# Side-chain swaps in a helical minibinder against Fischerella CheW

The target was the purine-binding chemotaxis protein CheW from Fischerella.

Target sequence: MKTENKQRYLSLTLKDKYIALITLEHVQEIFTIDLTNICRVPQVSSCVVGVYNWRGEMLWLVDLERMFGYPPLGSQTDLFSKLMVIKLQYQGKSLGILVREIRDIENLDIQFLKSPDEHLFSLELSPFVQGYFISPSEEILISLNTKAIFQAQIGVGN

Starting binder, 63 residues: MSEELEEEFEERFEEQFEDFEEDFIELWINFNGPDSLSPELEEERESILAEIRRKFLPQFRRQ

Computed backbone of the complex, before any changes:
Amino acid sequence: MKTENKQRYLSLTLKDKYIALITLEHVQEIFTIDLTNICRVPQVSSCVVGVYNWRGEMLWLVDLERMFGYPPLGSQTDLFSKLMVIKLQYQGKSLGILVREIRDIENLDIQFLKSPDEHLFSLELSPFVQGYFISPSEEILISLNTKAIFQAQIGVGN
Amino acid sequence: MSEELEEEFEERFEEQFEDFEEDFIELWINFNGPDSLSPELEEERESILAEIRRKFLPQFRRQ
């Protein structure tokens, strides 16, 4: 019978203590970078920070919180802070997403994944929400749509 | 570094840069809309690509 409906997620904290989840199978690597090592790429999207040389690969970097309508990561007062990058892989493409804080690996039962209600999430966030869980402590854990993240930032959805 | 190794690095870089360039141009056109065909914006686009190439080629060799 169906006894394995668990899905593993990487959980991360957004700016205001909200929790986002990324399907762990789409996470290739996690590493830190210095913002000064990013080659800026202007006039392509407000969410695109630039490109980074990851072991001989030109990796696009996007600001995940900026994508959701928050202010950009890494103010000038934070120039010496290191940021976390989650290198995603989806259908043969790679994308690095800049995040402020990674939490843990969550193993959640997908039978409890709720479909997003109309208006539950902001207009900026809603296109990227696959669904959500409600924790025992009544926190909302937002499962992100990896396909939508790739389509929004590098045009692979043509 | 031998001439053969240098040519191999340059070929790998050019493959990476061509893929990047295709993505960049599509995004750039989407961002700038119909005006992306103007000579001023096309010149700016090529200037941005040249700057990115200039910054990345030496880093790629340090692999």

The site centred on a hydrophobic strand surface formed by target Val51, Met58 and Trp60, next to a loop carrying Cys39, Val41, Pro42, Gln43 and Val44. The binder's first helix laid Phe17, Phe20, Phe24, Leu27, Trp28 and Phe31 across these features, with Gln16 and Asp23 supplying hydrogen bonds. Its second helix met the loop through Glu44, Ile48, Ile52 and Lys55, while its Phe56 reached the strands and its Phe60 rested against target Gly56.

All structures and outcomes here were predicted by a model, and none was measured in an experiment. Each variant was made from, and compared with, the best design so far, called the working design.

## 1. Gln16→Asp

With Gln16→Asp in the first helix, predicted binding was weaker. The glutamine had lain against target Glu57 and Met58 and hydrogen-bonded to the Met58 backbone, whereas aspartate only grazed that stretch. Its side chain is shorter, cannot donate a hydrogen bond and brings negative charge near Glu57, any of which could have hurt.

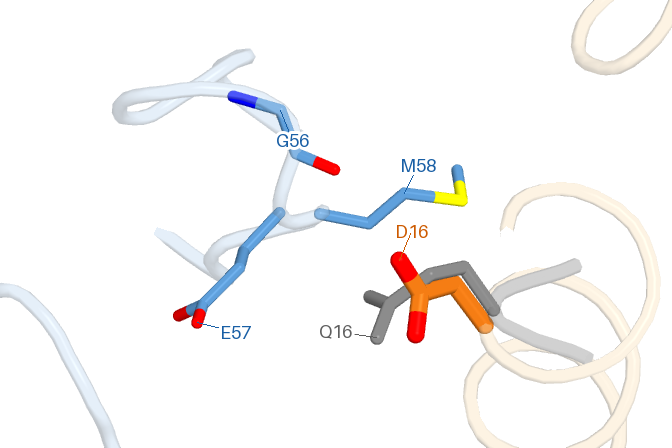
Gln16→Asp beside target Gly56, Glu57 and Met58, with the old side chain gray, the new one orange and target residues blue. Throughout, dashed lines are the polar contacts of just the one model drawn; the text goes by what most predictions agree on, which may be fewer bonds.

## 2. Phe24→Ile

The Phe24→Ile variant underperformed in silico. From the first helix, the phenyl ring had spanned target Val41, Val44 and Trp60. Isoleucine missed Val44, and binder Phe20 lost target Val41. New hydrogen bonds formed elsewhere, but apparently could not make up for the reduced hydrophobic coverage.

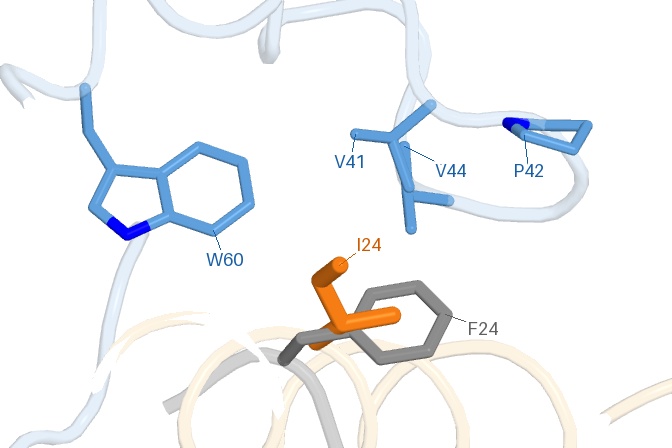
Phe24→Ile among target Val41, Pro42, Val44 and Trp60.

## 3. Gln16→Phe + Phe24→Trp

Combining Gln16→Phe + Phe24→Trp weakened predicted binding. Phe16 still touched target Glu57 and Met58, but the backbone hydrogen bond was gone. Trp24, although larger than phenylalanine, kept only target Trp60, and binder Ile52 and Lys55 came away from target Cys39. Either swap could have been responsible.

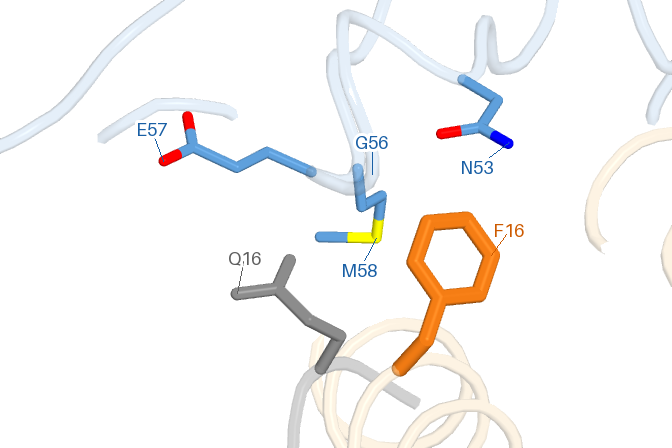
Gln16→Phe with target Asn53, Gly56, Glu57 and Met58.

## 4. Leu27→Ile

Predicted binding was weaker after Leu27→Ile. Isoleucine retained leucine's contacts with target Val44 and Trp60 and also reached Gln153 and Ile154 on a target helix. Meanwhile, binder Phe24 lost target Val44. Branching closer to the backbone may have shifted the first helix, trading central packing for less useful contacts at the edge.

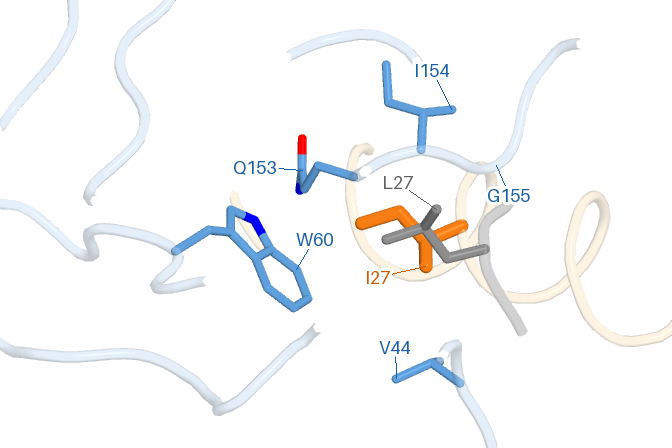
Leu27→Ile near target Val44, Trp60, Gln153 and Ile154.

## 5. Asn32→Phe

Asn32→Phe underperformed by a wide margin in silico. Asparagine had only brushed target Gln43, and phenylalanine found no stable partner. Elsewhere, binder Phe20 and Phe24 lost target Val41 and Val44 respectively, and binder Glu44 lost its hydrogen bond to Gln43. The harm therefore seemed indirect, perhaps through a change in how the binder sat against the loop.

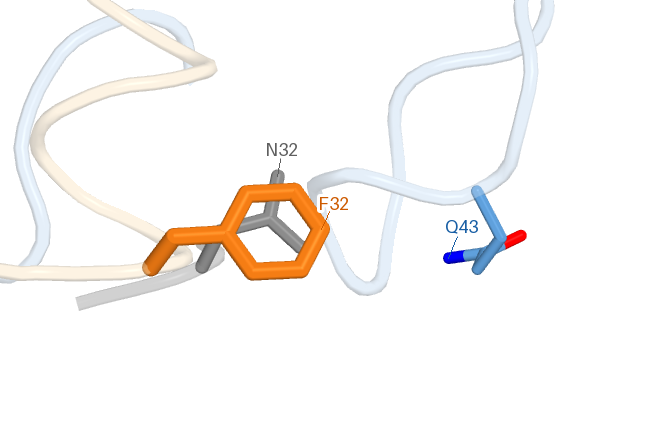
Asn32→Phe next to target Gln43.

## 6. Leu27→Trp

Swapping Leu27→Trp made predicted binding much weaker. Leucine had fitted against target Val44 and Trp60, but this variant could not be placed reliably on the target. The bulky indole may have lacked room, though there were no dependable contacts to confirm that.

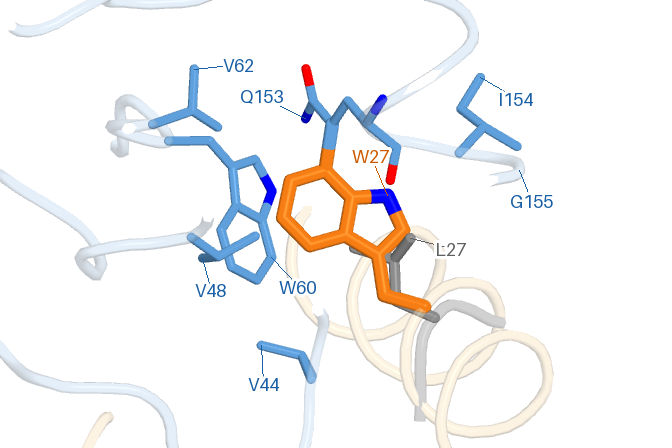
Leu27→Trp with target Val44, Val48, Trp60 and Ile154.

## 7. Leu27→Gly

Leu27→Gly left predicted binding essentially unchanged, and the swap was not kept. Glycine gave up leucine's packing and made only glancing contact with target Gln43, Val44 and Ile154. Together with the isoleucine and tryptophan results, this suggested that leucine added little overall, while an ill-fitting replacement could be costly.

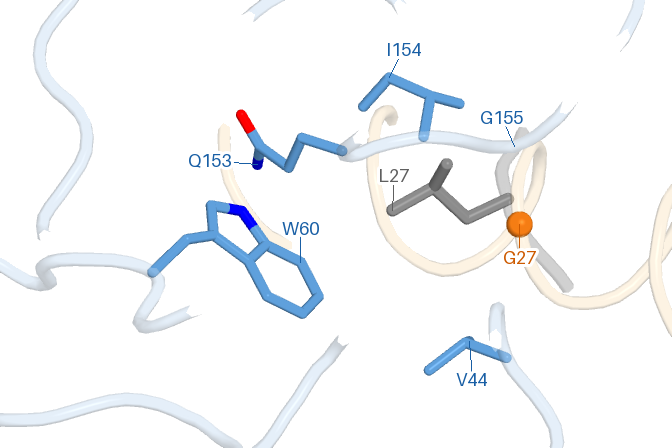
Leu27→Gly facing target Val44, Trp60 and Ile154.

## 8. Ile48→Phe

In the second helix, Ile48→Phe underperformed in silico. The ring kept isoleucine's contact with target Pro42 and added Val41. However, binder Phe20 and Ile52 both lost Val41, and binder Glu44 no longer hydrogen-bonded to target Gln43. The larger side chain probably gained its contact by displacing its neighbours.

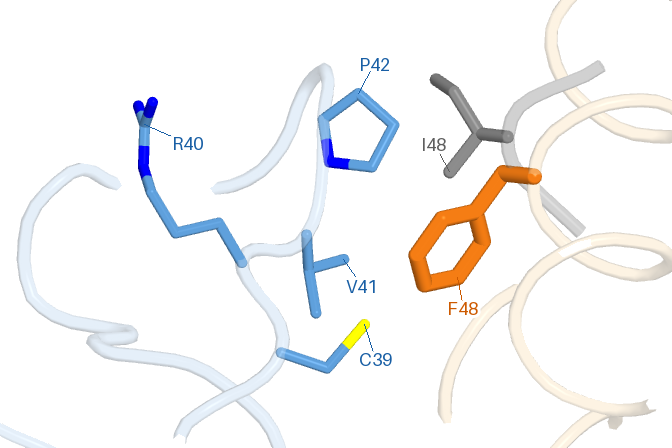
Ile48→Phe alongside target Cys39, Arg40, Val41 and Pro42.

## 9. Trp28→Tyr + Lys55→Glu

Trp28→Tyr + Lys55→Glu outperformed the starting binder in silico and became the working design. Both positions kept their partners, with Tyr28 against target Gln43 and Glu55 against target Cys39. Binder Phe31 gained target Ser45, binder Asn32 formed a hydrogen bond to the Gln43 backbone, and binder Glu44 exchanged its hydrogen bond to Gln43 for packing.

A smaller ring may have let the helix settle against the loop, or the charge reversal may have helped. Neither swap was tested alone, so the credit belonged to the pair.

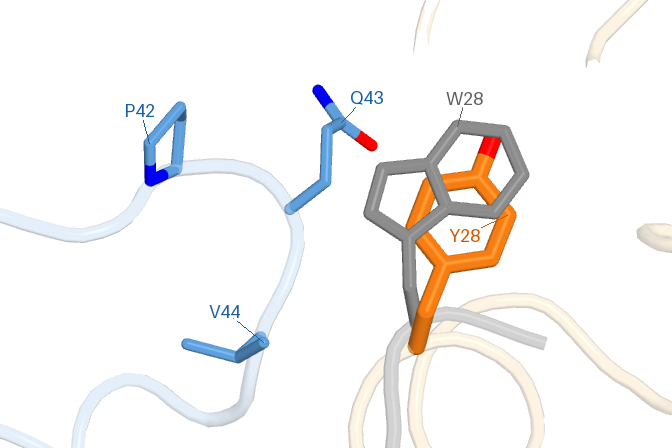
Trp28→Tyr beside target Pro42, Gln43 and Val44.

## 10. Gln16→Tyr + Phe24→Val

Against the new working design, Gln16→Tyr + Phe24→Val gave much weaker predicted binding. Tyr16 preserved the hydrogen bond to the target Met58 backbone but lost Glu57. Val24 reached only target Trp60, missing both loop valines, and a salt bridge between binder Asp23 and target Lys93 disappeared. The shrinkage at position 24 was a plausible cause, although the tyrosine could also have contributed.

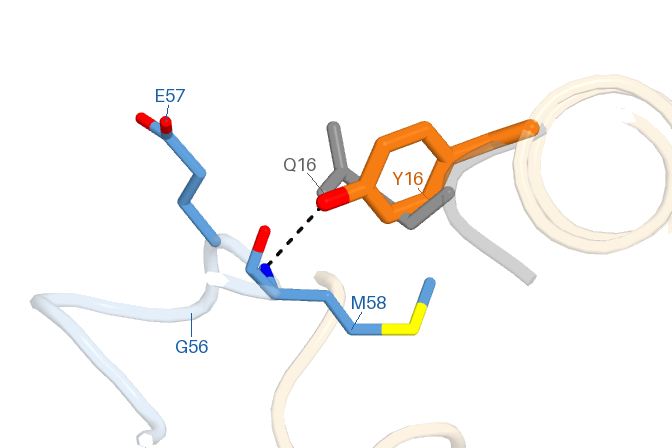
Gln16→Tyr near target Gly56, Glu57 and Met58.

## 11. Phe24→Tyr

Phe24→Tyr underperformed the working design in silico. Tyrosine held on to target Val41, Val44 and Trp60 and added a hydrogen bond to the Pro42 backbone, but binder Glu44 and Ile48 lost touch with target Gln43. The new bond may not have repaid the cost of taking a hydroxyl out of water and accommodating it.

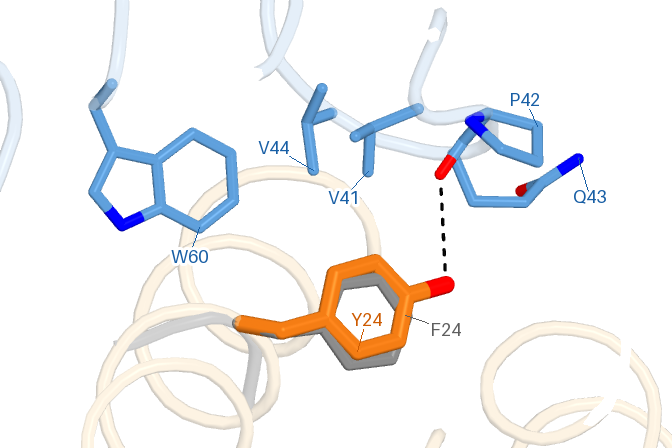
Phe24→Tyr among target Val41, Pro42, Gln43, Val44 and Trp60.

## 12. Asn32→Tyr + Glu55→Gln

Predicted binding was far weaker with Asn32→Tyr + Glu55→Gln. Tyr32 still hydrogen-bonded to the target Gln43 backbone, and Gln55 still met target Cys39. However, binder Phe20 and Phe24 both lost target Val41, and binder Tyr28 shifted from target Gln43 to Val44. The resemblance to Asn32→Phe hinted that rings suited position 32 poorly, but the two swaps were not separated.

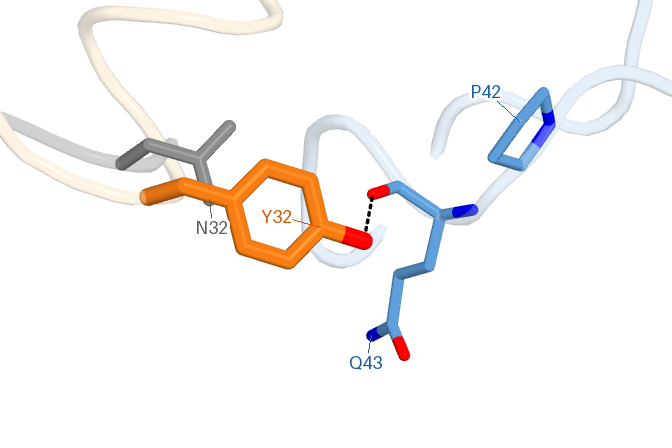
Asn32→Tyr next to target Pro42 and Gln43.

## 13. Phe24→Arg

The Phe24→Arg variant underperformed severely in silico. No trustworthy arrangement of the complex emerged, so the arginine's contacts were unknown. A flexible, charged side chain was presumably a poor match for the nonpolar patch of target Val41, Val44 and Trp60 that phenylalanine had covered.

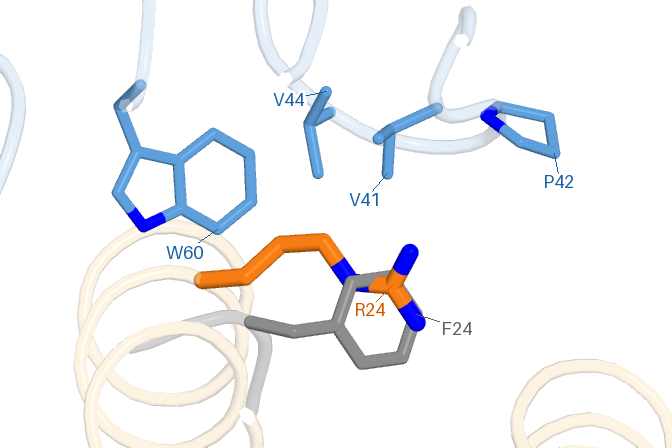
Phe24→Arg laid onto the earlier design's pose, with target Val41, Pro42, Val44 and Trp60.

## 14. Ile48→Gln + Gln59→Thr

The second-helix pair Ile48→Gln + Gln59→Thr greatly weakened predicted binding. Ile48 had nestled against target Pro42 and Gln43, whereas glutamine scarcely reached Pro42. Gln59 had hydrogen-bonded to target Asn53 through its backbone, and threonine also bonded to Asn53. Losing nonpolar packing on the proline seemed the likelier problem, though neither swap was isolated.

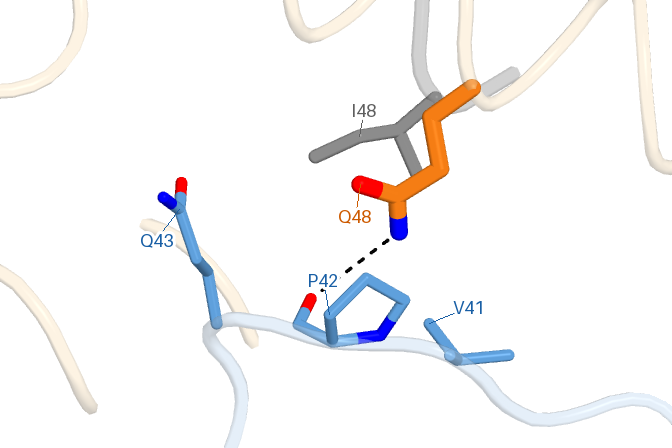
Ile48→Gln alongside target Val41, Pro42 and Gln43.

## 15. Phe24→Ile

Repeated with Tyr28 and Glu55 in place, Phe24→Ile underperformed heavily in silico. This time isoleucine lost both target Val41 and Val44, keeping only Trp60. Binder Phe20 also left Val41, and binder Asp23 lost its salt bridge to target Lys93. The pattern echoed the Val24 variant, suggesting that short, branched side chains could not bridge loop and strand as the ring did.

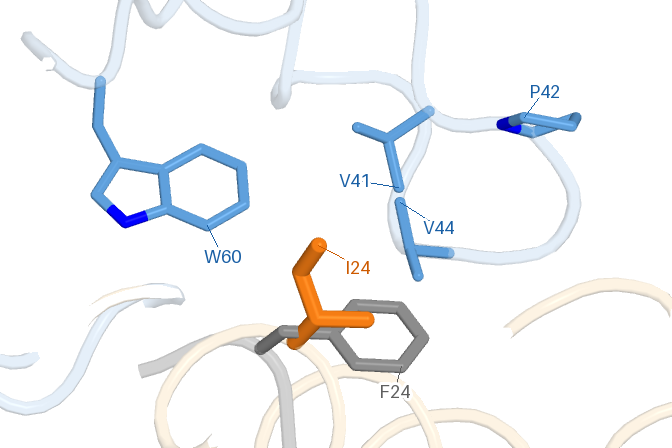
Phe24→Ile with target Val41, Pro42, Val44 and Trp60.

## 16. Phe60→Met

Predicted binding was stronger with Phe60→Met, and the swap was kept. Near the end of the second helix, phenylalanine had touched only target Gly56, while methionine reached Met58 as well. Binder Gln16 stopped packing against Met58 but gained a hydrogen bond to the Gly56 backbone. The flexible side chain probably followed this surface better than a rigid ring.

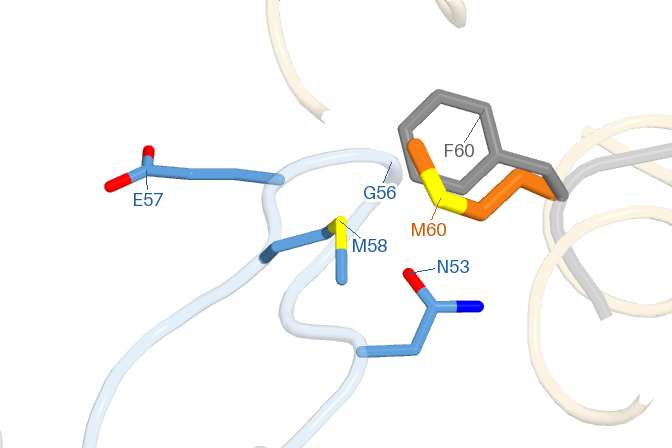
Phe60→Met near target Asn53, Gly56, Glu57 and Met58.

## The final design and what the predictions favor

The best design carried Trp28→Tyr + Lys55→Glu + Phe60→Met and far outperformed the starting binder in silico.

Final sequence: MSEELEEEFEERFEEQFEDFEEDFIELYINFNGPDSLSPELEEERESILAEIRREFLPQMRRQ

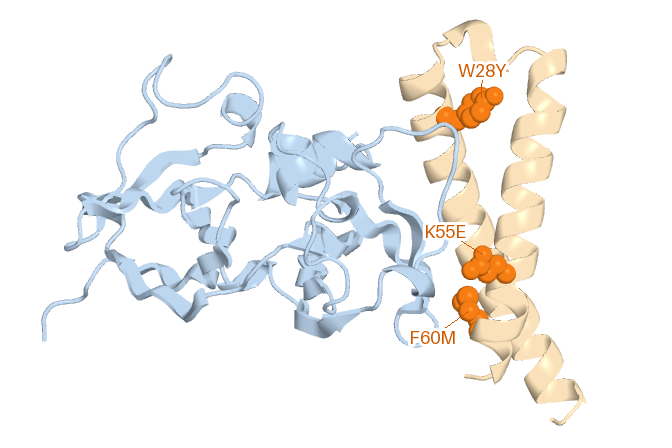
The whole final complex, with the target pale blue, the binder pale orange and the side chains that differ from the start as orange spheres.

The predictions favor a hydrophobic binder face over target Val41, Val44, Val51, Met58 and Trp60. Binder Phe24 has the clearest support, since every variant with a smaller, larger, more polar or charged residue there fared worse. Binder Phe17, Phe20, Phe31, Ile52 and Phe56 complete that face, and Asp23 pairs with target Lys93, although none of these was varied.

Around target Gly56 and Met58, the preferred binder residues are a hydrogen-bond donor, Gln16, and a flexible nonpolar side chain, Met60. Along the target loop, they are a compact hydrophobic Ile48, a small polar Asn32, and Tyr28 together with Glu55.

The predictions argue against aspartate at binder position 16, isoleucine or tryptophan at 27, and aromatic rings at 32 or 48. Extra contacts are best avoided when they cost existing packing on the target loop from Val41 to Val44.